# Redesigning a nanobody against a bacterial TNase-like protein

The target is a bacterial TNase-like domain-containing protein: MIVEQVRVNYTPDGDTLKVWRTTGNGVEEARIRLAFIDAPELSNPDCYAYAVSARAYLRRLLALNETVEARIHGVDAYGRLIAEVISLRSYAHCGLRLVEGGYAALWQCPQSRGEYYAAQDIAQRKRRGIWKTDGPWQAPWRYR

The starting nanobody, numbered sequentially along its chain, is: EVQLVESGGGLVQAGGSLRLSCVASGITLSDRILAWYRQPPGNERDWVATIYDDRTYYADSVKGRFTVSRDNAKNTLYLQMNSLEPEDTATYYCWDFRYNIWGQGTLVTVSS

The two are predicted to dock like this:
């Protein structure tokens, strides 16, 4: 796992960021896919309201041009950094906050990351967001 | 001002026990998601346990040996650590989920 500071450029949906990353002598744009979670897709009309809510929540956690800590676990086939993101302004852990709020479900989360499972259990018990009613928004990977 | 202060760390032999305390000020612990993390020397912070309401969650490496609890009257979070192993050697931190607030940490050293 590599830890870097990156600057937020844009948050197109509830589990993706575009960031400015400083490497060597330059600044380059990179995409971050939030690790261990999956937010409802804007492109799925059945999930649209939930997808908009997840994006809005992530945008509340992160200000434009804010510097964040990226805890990078790997890179996917599309060149996206698979990372956890923590605001250095508010110290919010974006992925954990999205799950606890009912804005995203766990996806490919290691069993060793129990704080994520605790966060999802809390959201389910409190019937938050995607857990208020049953539907495809609870398992976005199954419907895309 | 919100503060979390850990205590109870120390040197203990393998197989021994310790109880860590985390006293909070500026917040009430009774309705918060709280966790213990640990940072082994030269490594990242690792999740240990979470408590919310009366539900508790544990890392596989500590299940059955560690117990997280809360005393609302004392505004204190506890970690009871039993059957300690050298691999449990770390600085232990309490943590508030909502605001990502950490204590200063308390060092636990487990000798073989």
């Amino acid at each position: 796992m590599i830890v870097e500071q990156v600057r937020v450029n844009y948050t197109p949906d509830g589990d993706t960021l575009k960031v400015w990353r400083t490497t060597g002598n330059g600044v380059e744009e990179a995409r971050i896919r939030l690790a261990f979670i999956d937010a409802p897709e804007l492109s799925n009309p059945d999930c649209y309201a939930y997808a908009v809510s997840a994006r809005a929540y992530l945008r509340r956690l992160l200000a434009l041009n804010e510097t964040v800590e990226a805890r990078i676990h790997g890179v996917d086939a599309y060149g996206r950094l698979i990372a956890e993101v923590i605001s250095l302004r508010s110290y919010a852990h974006c992925g954990l906050r999205l799950v606890e709020g009912g804005y995203a479900a766990l996806w490919q989360c290691p069993q060793s990351r129990g704080e994520y499972y605790a966060a999802q259990d809390i959201a389910q018990r409190k019937r938050r967001g995607i857990w208020k009613t049953d539907g495809p928004w609870q398992a976005p990977w199954r419907y895309r | 001002e919100v503060q979390l202060v850990e205590s109870g760390g120390g040197l203990v032999q393998a197989g021994g026990s310790l109880r860590l305390s985390c006293v909070a000020s500026g917040i009430t612990l009774s309705d918060r998601i709280l966790a213990w993390y640990r940072q082994p020397p030269g490594n990242e912070r690792d999740w240990v346990a979470t408590i919310y309401d009366d539900r508790t969650y544990y890392a596989d490496s500590v299940k059955g040996r560690f117990t997280v609890s809360r005393d609302n009257a004392k505004n204190t979070l506890y970690l009871q650590m039993n059957s300690l192993e050298p691999e449990d050697t770390a600085t232990y931190y309490c943590w508030d989920f909502r605001y990502n607030i950490w204590g200063q940490g308390t060092l636990v050293t487990v000798s073989s």

Every structure here, and every gain, loss or tie in binding, is computed rather than measured.

The first step is T50S/Y99V. Binder T50, in CDR2, rests on target A118, while Y99, in CDR3, grazes target S90 and Y91. The variant is predicted to bind less avidly than the parent sequence, meaning the best design so far, and is dropped. No reliable pose emerges, so the cause is unclear.

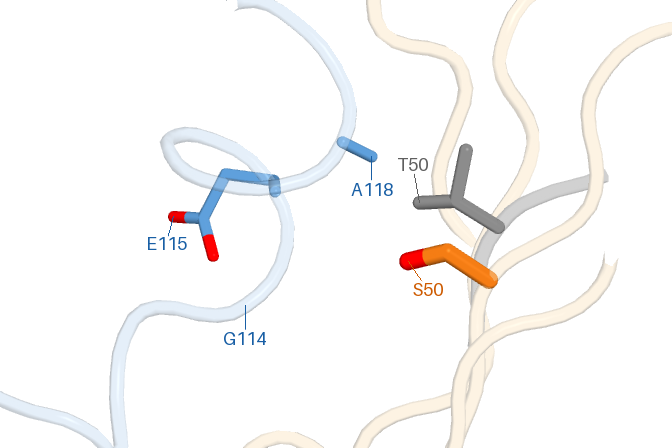
T50S near target G114, E115 and A118, with the old side chain gray, the new one orange and target residues blue. The close-ups each come from a single predicted structure, whose polar contacts are dashed; the text counts only contacts that most of the models share.

Next comes Y52H/R55N in CDR2, where Y52 lies against target I122 and K126, and R55 against target R125. Predicted binding is essentially unaffected, and the parent sequence stays. H52 keeps only I122, while N55 touches R125 without bringing a like charge, so a loss and a gain may cancel.

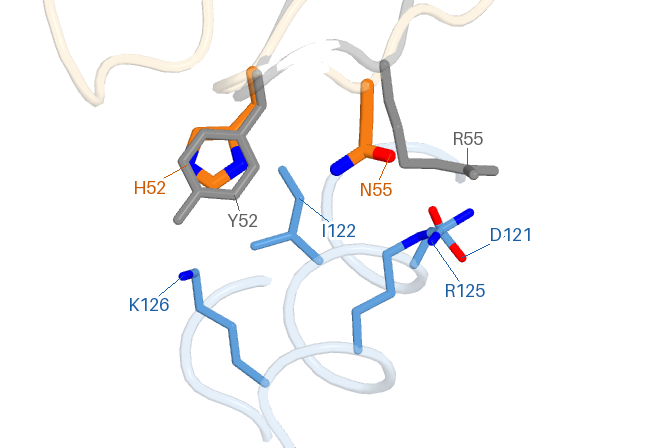
Y52H/R55N beside target D121, I122, R125 and K126.

In D53G/N100S, binder D53 has no steady partner, while N100 touches target Y91 and hydrogen-bonds to its backbone. Computed affinity sinks below that of the parent sequence, and neither substitution is kept. The pose is uncertain, but serine's shorter reach or glycine's flexibility could be responsible.

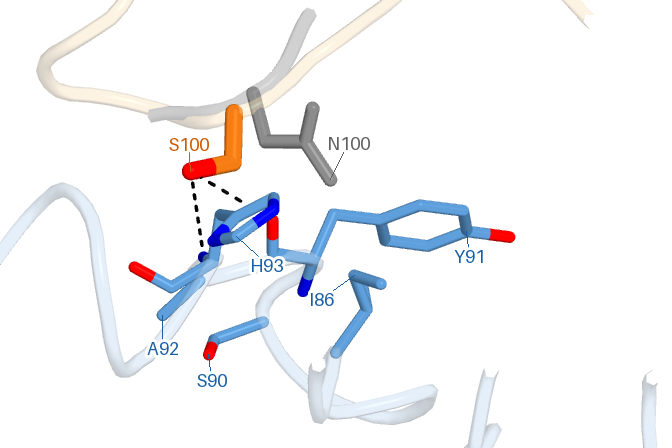
N100S near target I86, S90, Y91 and H93.

Y52M/Y57K replaces two CDR2 tyrosines. Y52 contacts target I122 and K126, and Y57 covers target A118 and D121, hydrogen-bonding to the latter. The predicted result is a looser binder, and it is set aside. It cannot be placed with confidence, though losing two rings may leave the target helix poorly covered.

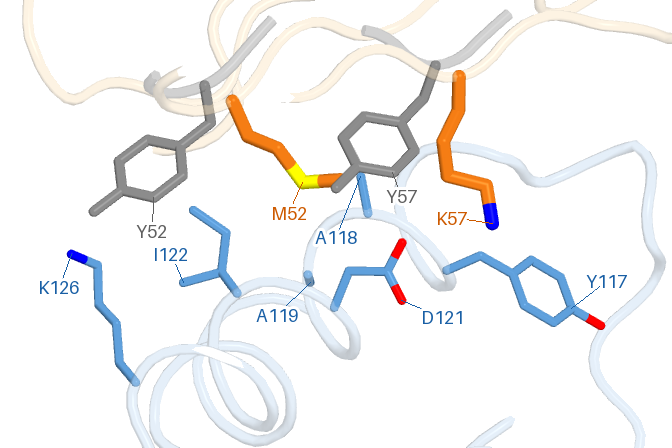
Y52M/Y57K near target A118, D121, I122 and K126.

R55Y changes the binder arginine that presses against target R125, another positive charge. Given this substitution, the nanobody is expected to bind far better, and the variant becomes the parent sequence. Y55 still lies on R125, plausibly offering it an aromatic face without the repulsion. Nearby, binder Y52 gains a hydrogen bond to target R128, and binder D53 a salt bridge to target K126.

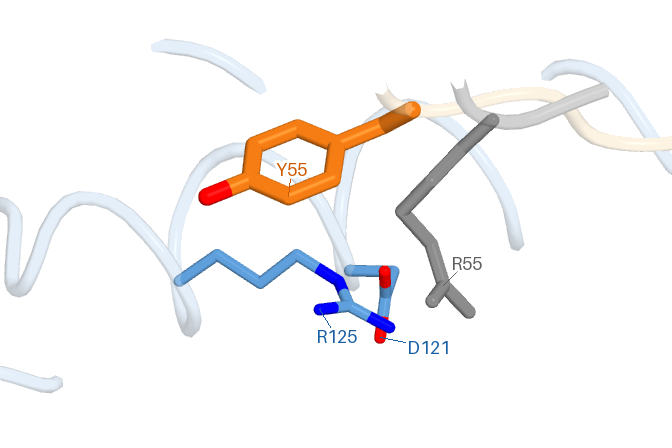
R55Y beside target D121 and R125.

Y55R/R98W alters the tyrosine on target R125 and a CDR3 arginine close to the like-charged target R97. The variant is predicted to bind far less avidly and is discarded. W98 lies against R97 with a backbone hydrogen bond, and binder Y37 bonds to target E115. However, R55 again faces R125, which may outweigh those gains.

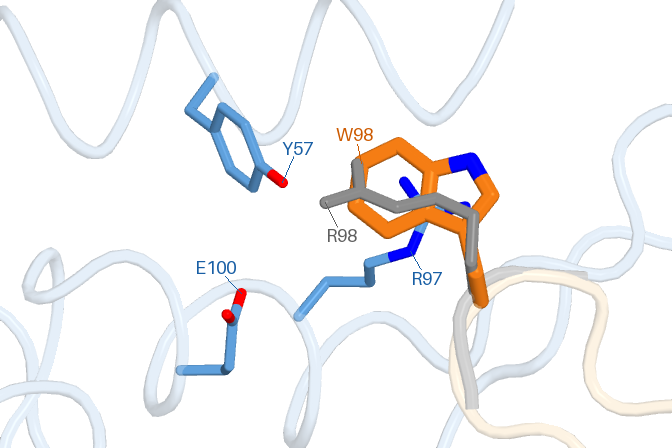
R98W near the target's own Y57, R97 and E100.

The next step is Y52V/Y99W. Binder Y52 touches target I122 and K126 and bonds to R128, while Y99 skims target S90 and Y91. Predicted binding suffers greatly, so the parent sequence stands. V52 retains only I122, binder Y57 loses its own I122 contact, and W99 remains peripheral. A thinner CDR2 interface may be the cost.

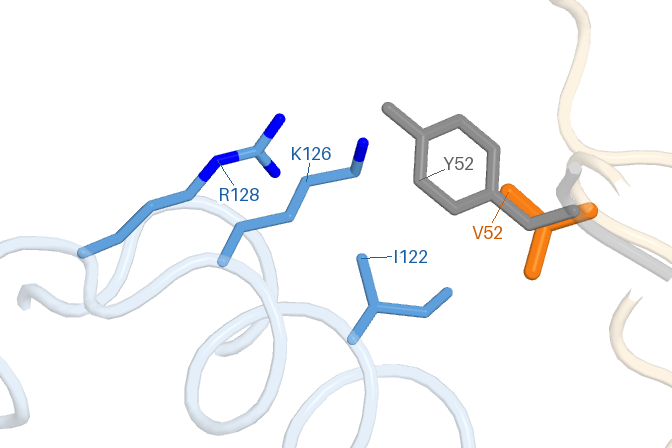
Y52V beside target I122, K126 and R128.

D53E/F97R lengthens the acid paired with target K126 and replaces the CDR3 ring lying on target L96, R97 and E100. Modelled affinity falls far below that of the parent sequence, and both substitutions are dropped. There is no dependable pose, but an arginine may sit poorly between the target's nonpolar L96 and positive R97.

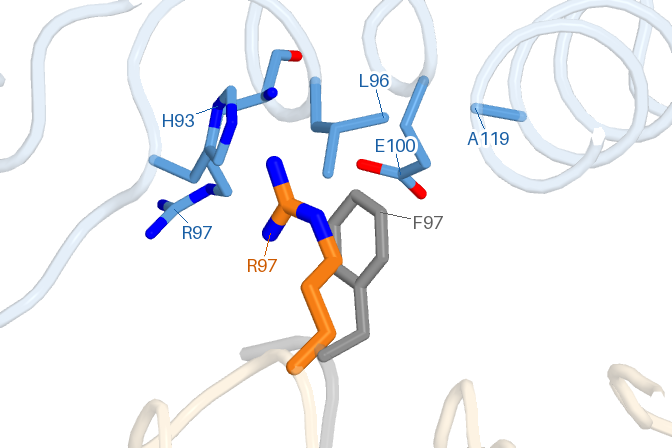
F97R, laid onto the earlier design's pose, near target L96, R97 and E100.

Y52K/Y57R puts positive charges where Y52 meets target I122, K126 and R128, and Y57 meets target A118, D121 and I122. This binder is expected to be looser and is not kept. R57 touches target Y117 and A118 and forms a salt bridge with D121, which binder Y55 now also bonds to. Yet K52 keeps only I122, and binder D53 loses its bridge to K126, so the new contacts apparently fail to compensate.

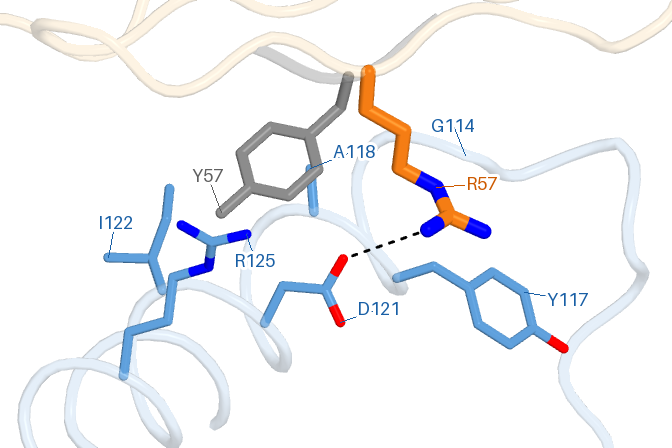
Y57R near target Y117, A118, D121 and I122.

Y57F/F97L removes the hydroxyl bonded to target D121 and shrinks the side chain on target L96, R97 and E100. With this pair, the nanobody is predicted to bind better, and it becomes the parent sequence. Both new residues keep their predecessors' packing partners. Binder I33 reaches target A119, and binder R98 gains a backbone hydrogen bond with target R97. A closer fit may outweigh losing the D121 hydrogen bond and the K126 salt bridge, though neither substitution can be credited alone.

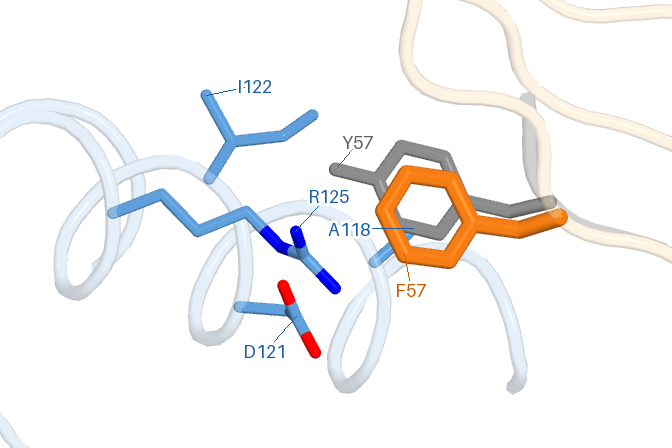
Y57F beside target A118, D121, I122 and R125.

I33E changes a CDR1 isoleucine nestled against target E100, A119 and I122. The variant is expected to bind far less avidly and is rejected. No trustworthy pose is found, but a glutamate would plausibly sacrifice nonpolar contact and repel E100.

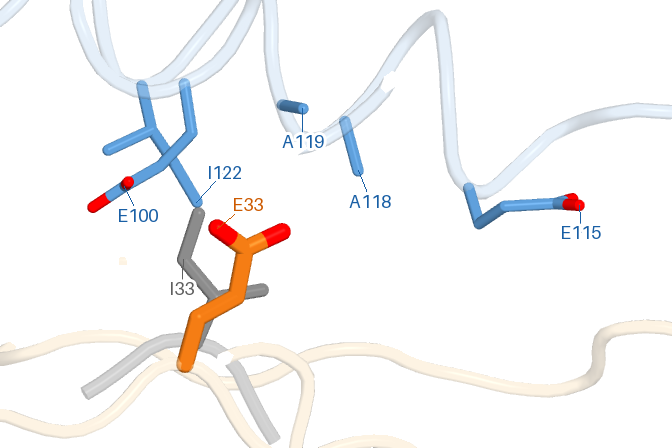
I33E near target E100, A119 and I122.

In Y52Q/F57H, the outgoing Y52 contacts target I122, K126 and R128, and F57 covers target A118, D121 and I122. Modelled binding suffers badly, leaving the parent sequence in place. Q52 holds only I122, while H57 gives up I122 and hydrogen-bonds to D121. Binder D53 also regains its salt bridge, suggesting that added polar contacts do not make up for the lost ones here.

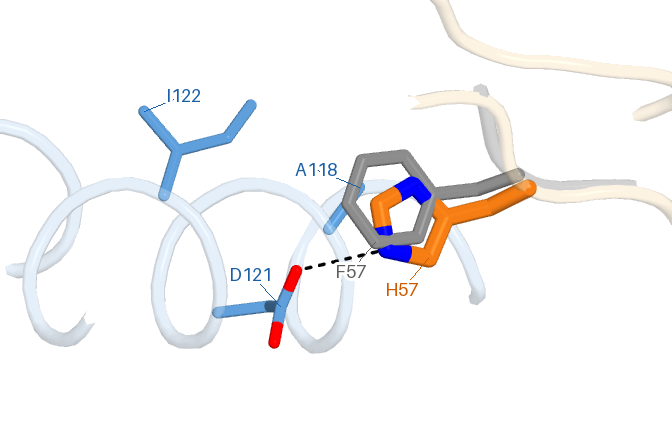
F57H beside target A118, D121 and I122.

Y52K/R98T replaces the same tyrosine along with binder R98, which leans on target R97 and makes a backbone hydrogen bond with it. Computed affinity drops far below that of the parent sequence, and the pair is abandoned. The pose is unresolved, although lysine would bring a positive charge near target K126 and R128.

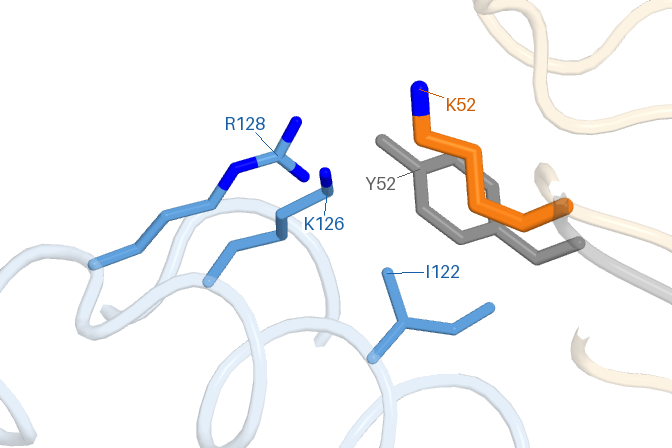
Y52K near target I122, K126 and R128.

Y52M/Y55F swaps the ring reaching target I122, K126 and R128, and strips the hydroxyl from the ring on target R125. The binder is predicted to be much looser, so nothing carries forward. Without a credible pose, the contacts cannot say which substitution matters.

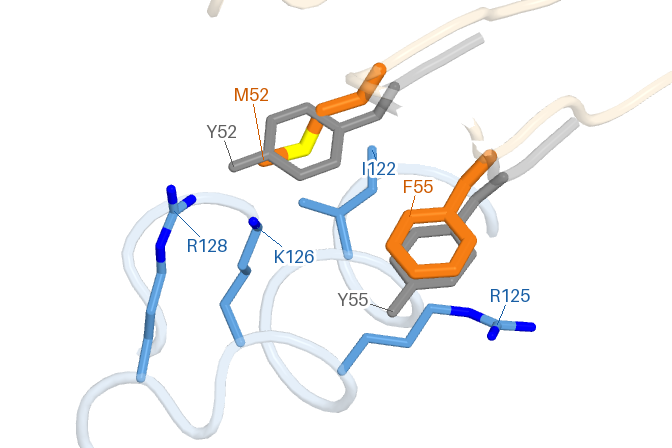
Y52M/Y55F near target I122, R125, K126 and R128.

Y52A/Y55R revisits those tyrosines, one on target I122, K126 and R128, the other on R125. Given both substitutions, the nanobody is expected to bind about as well as before, and the parent sequence is retained. A52 hardly reaches the target, but R55, though still near R125, forms a salt bridge with target D121. Binder D53 now touches target I122 and pairs with K126. The small alanine may let the loop settle differently.

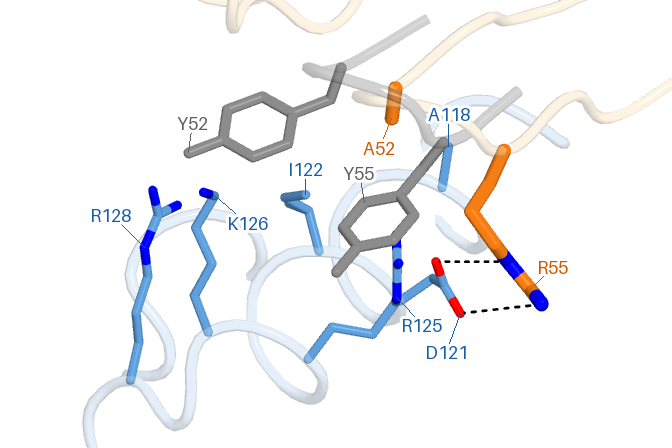
Y52A/Y55R near target A118, D121, I122, R125, K126 and R128.

T50Y/R98K enlarges the residue on target A118 and exchanges the arginine against target R97. The variant is predicted to bind far less avidly and is dropped. Y50 still touches A118, and K98 keeps only the backbone hydrogen bond. Target E115 shifts from binder W47 to W95, hinting that the bulkier tyrosine may disturb how the nanobody sits.

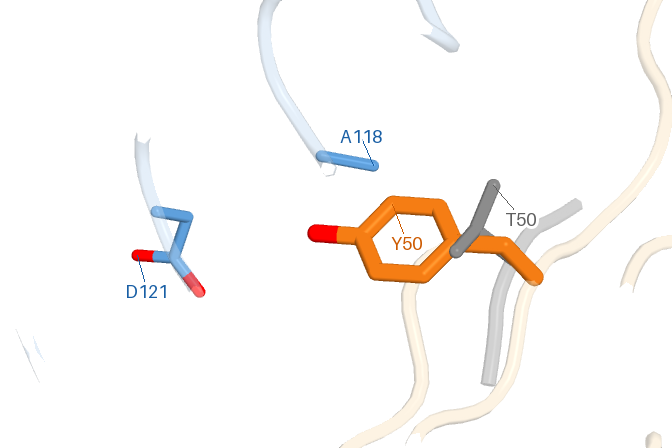
T50Y beside target A118 and D121.

Y55R, on its own, replaces the ring lying on target R125. Predicted binding suffers sharply, and Y55 stays. R55 bridges to target D121 but sits by the positive R125, while binder Y52 loses target R128, F57 loses I122 and W47 loses E115. Since this arginine is tolerated alongside A52, its cost seems to depend on its neighbors as well as its charge.

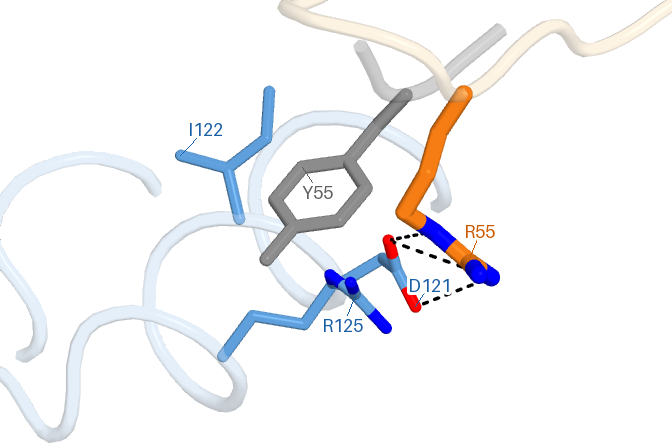
Y55R beside target D121, I122 and R125.

D53V/F57Y changes an aspartate that now only brushes target K126, and the ring on target A118, D121 and I122. Modelled affinity rises above that of the parent sequence, and both substitutions are kept. Y57 preserves the packing and restores the hydrogen bond to D121, while V53 has no steady contact. That bond may help, but an indirect effect of valine on the loop cannot be excluded.

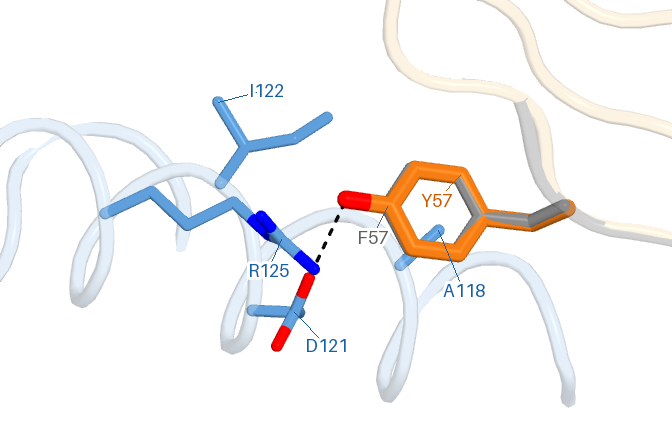
F57Y beside target A118, D121, I122 and R125.

The best design carries D53V/R55Y/F97L, has a confidently modelled interface and is predicted to bind far better than the start: EVQLVESGGGLVQAGGSLRLSCVASGITLSDRILAWYRQPPGNERDWVATIYVDYTYYADSVKGRFTVSRDNAKNTLYLQMNSLEPEDTATYYCWDLRYNIWGQGTLVTVSS

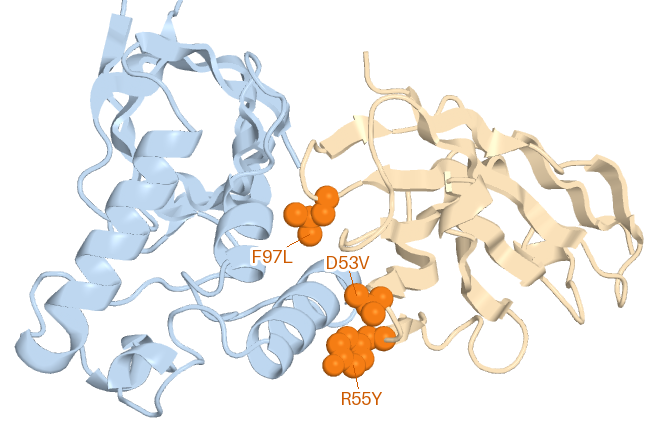
The final complex, with the target pale blue, the binder pale orange and side chains that differ from the start as orange spheres.

The predictions favor a binder that covers the target helix from A118 to K126 with uncharged, mostly aromatic side chains. The clearest case is tyrosine at binder position 55, against target R125. Position 57 accepts tyrosine or phenylalanine, and position 52 generally favors tyrosine, although histidine and alanine each break even alongside a change at 55. Nonpolar residues suit position 33, against target I122, and position 97, against target L96.

Around these, the final model places binder T50 on target A118, Y37 and W47 on target E115, and W95 on target L96. Binder R98 pairs with target E100, and binder N100 bonds to the backbone of target Y91.

The predictions argue against an acid at 33 and, with Y52 present, arginine at 55. Paired substitutions also cast doubt on positive charges at 52, 57 and 97, and on bulk at 50. A new salt bridge is no guarantee of better predicted binding when the packing around it is lost.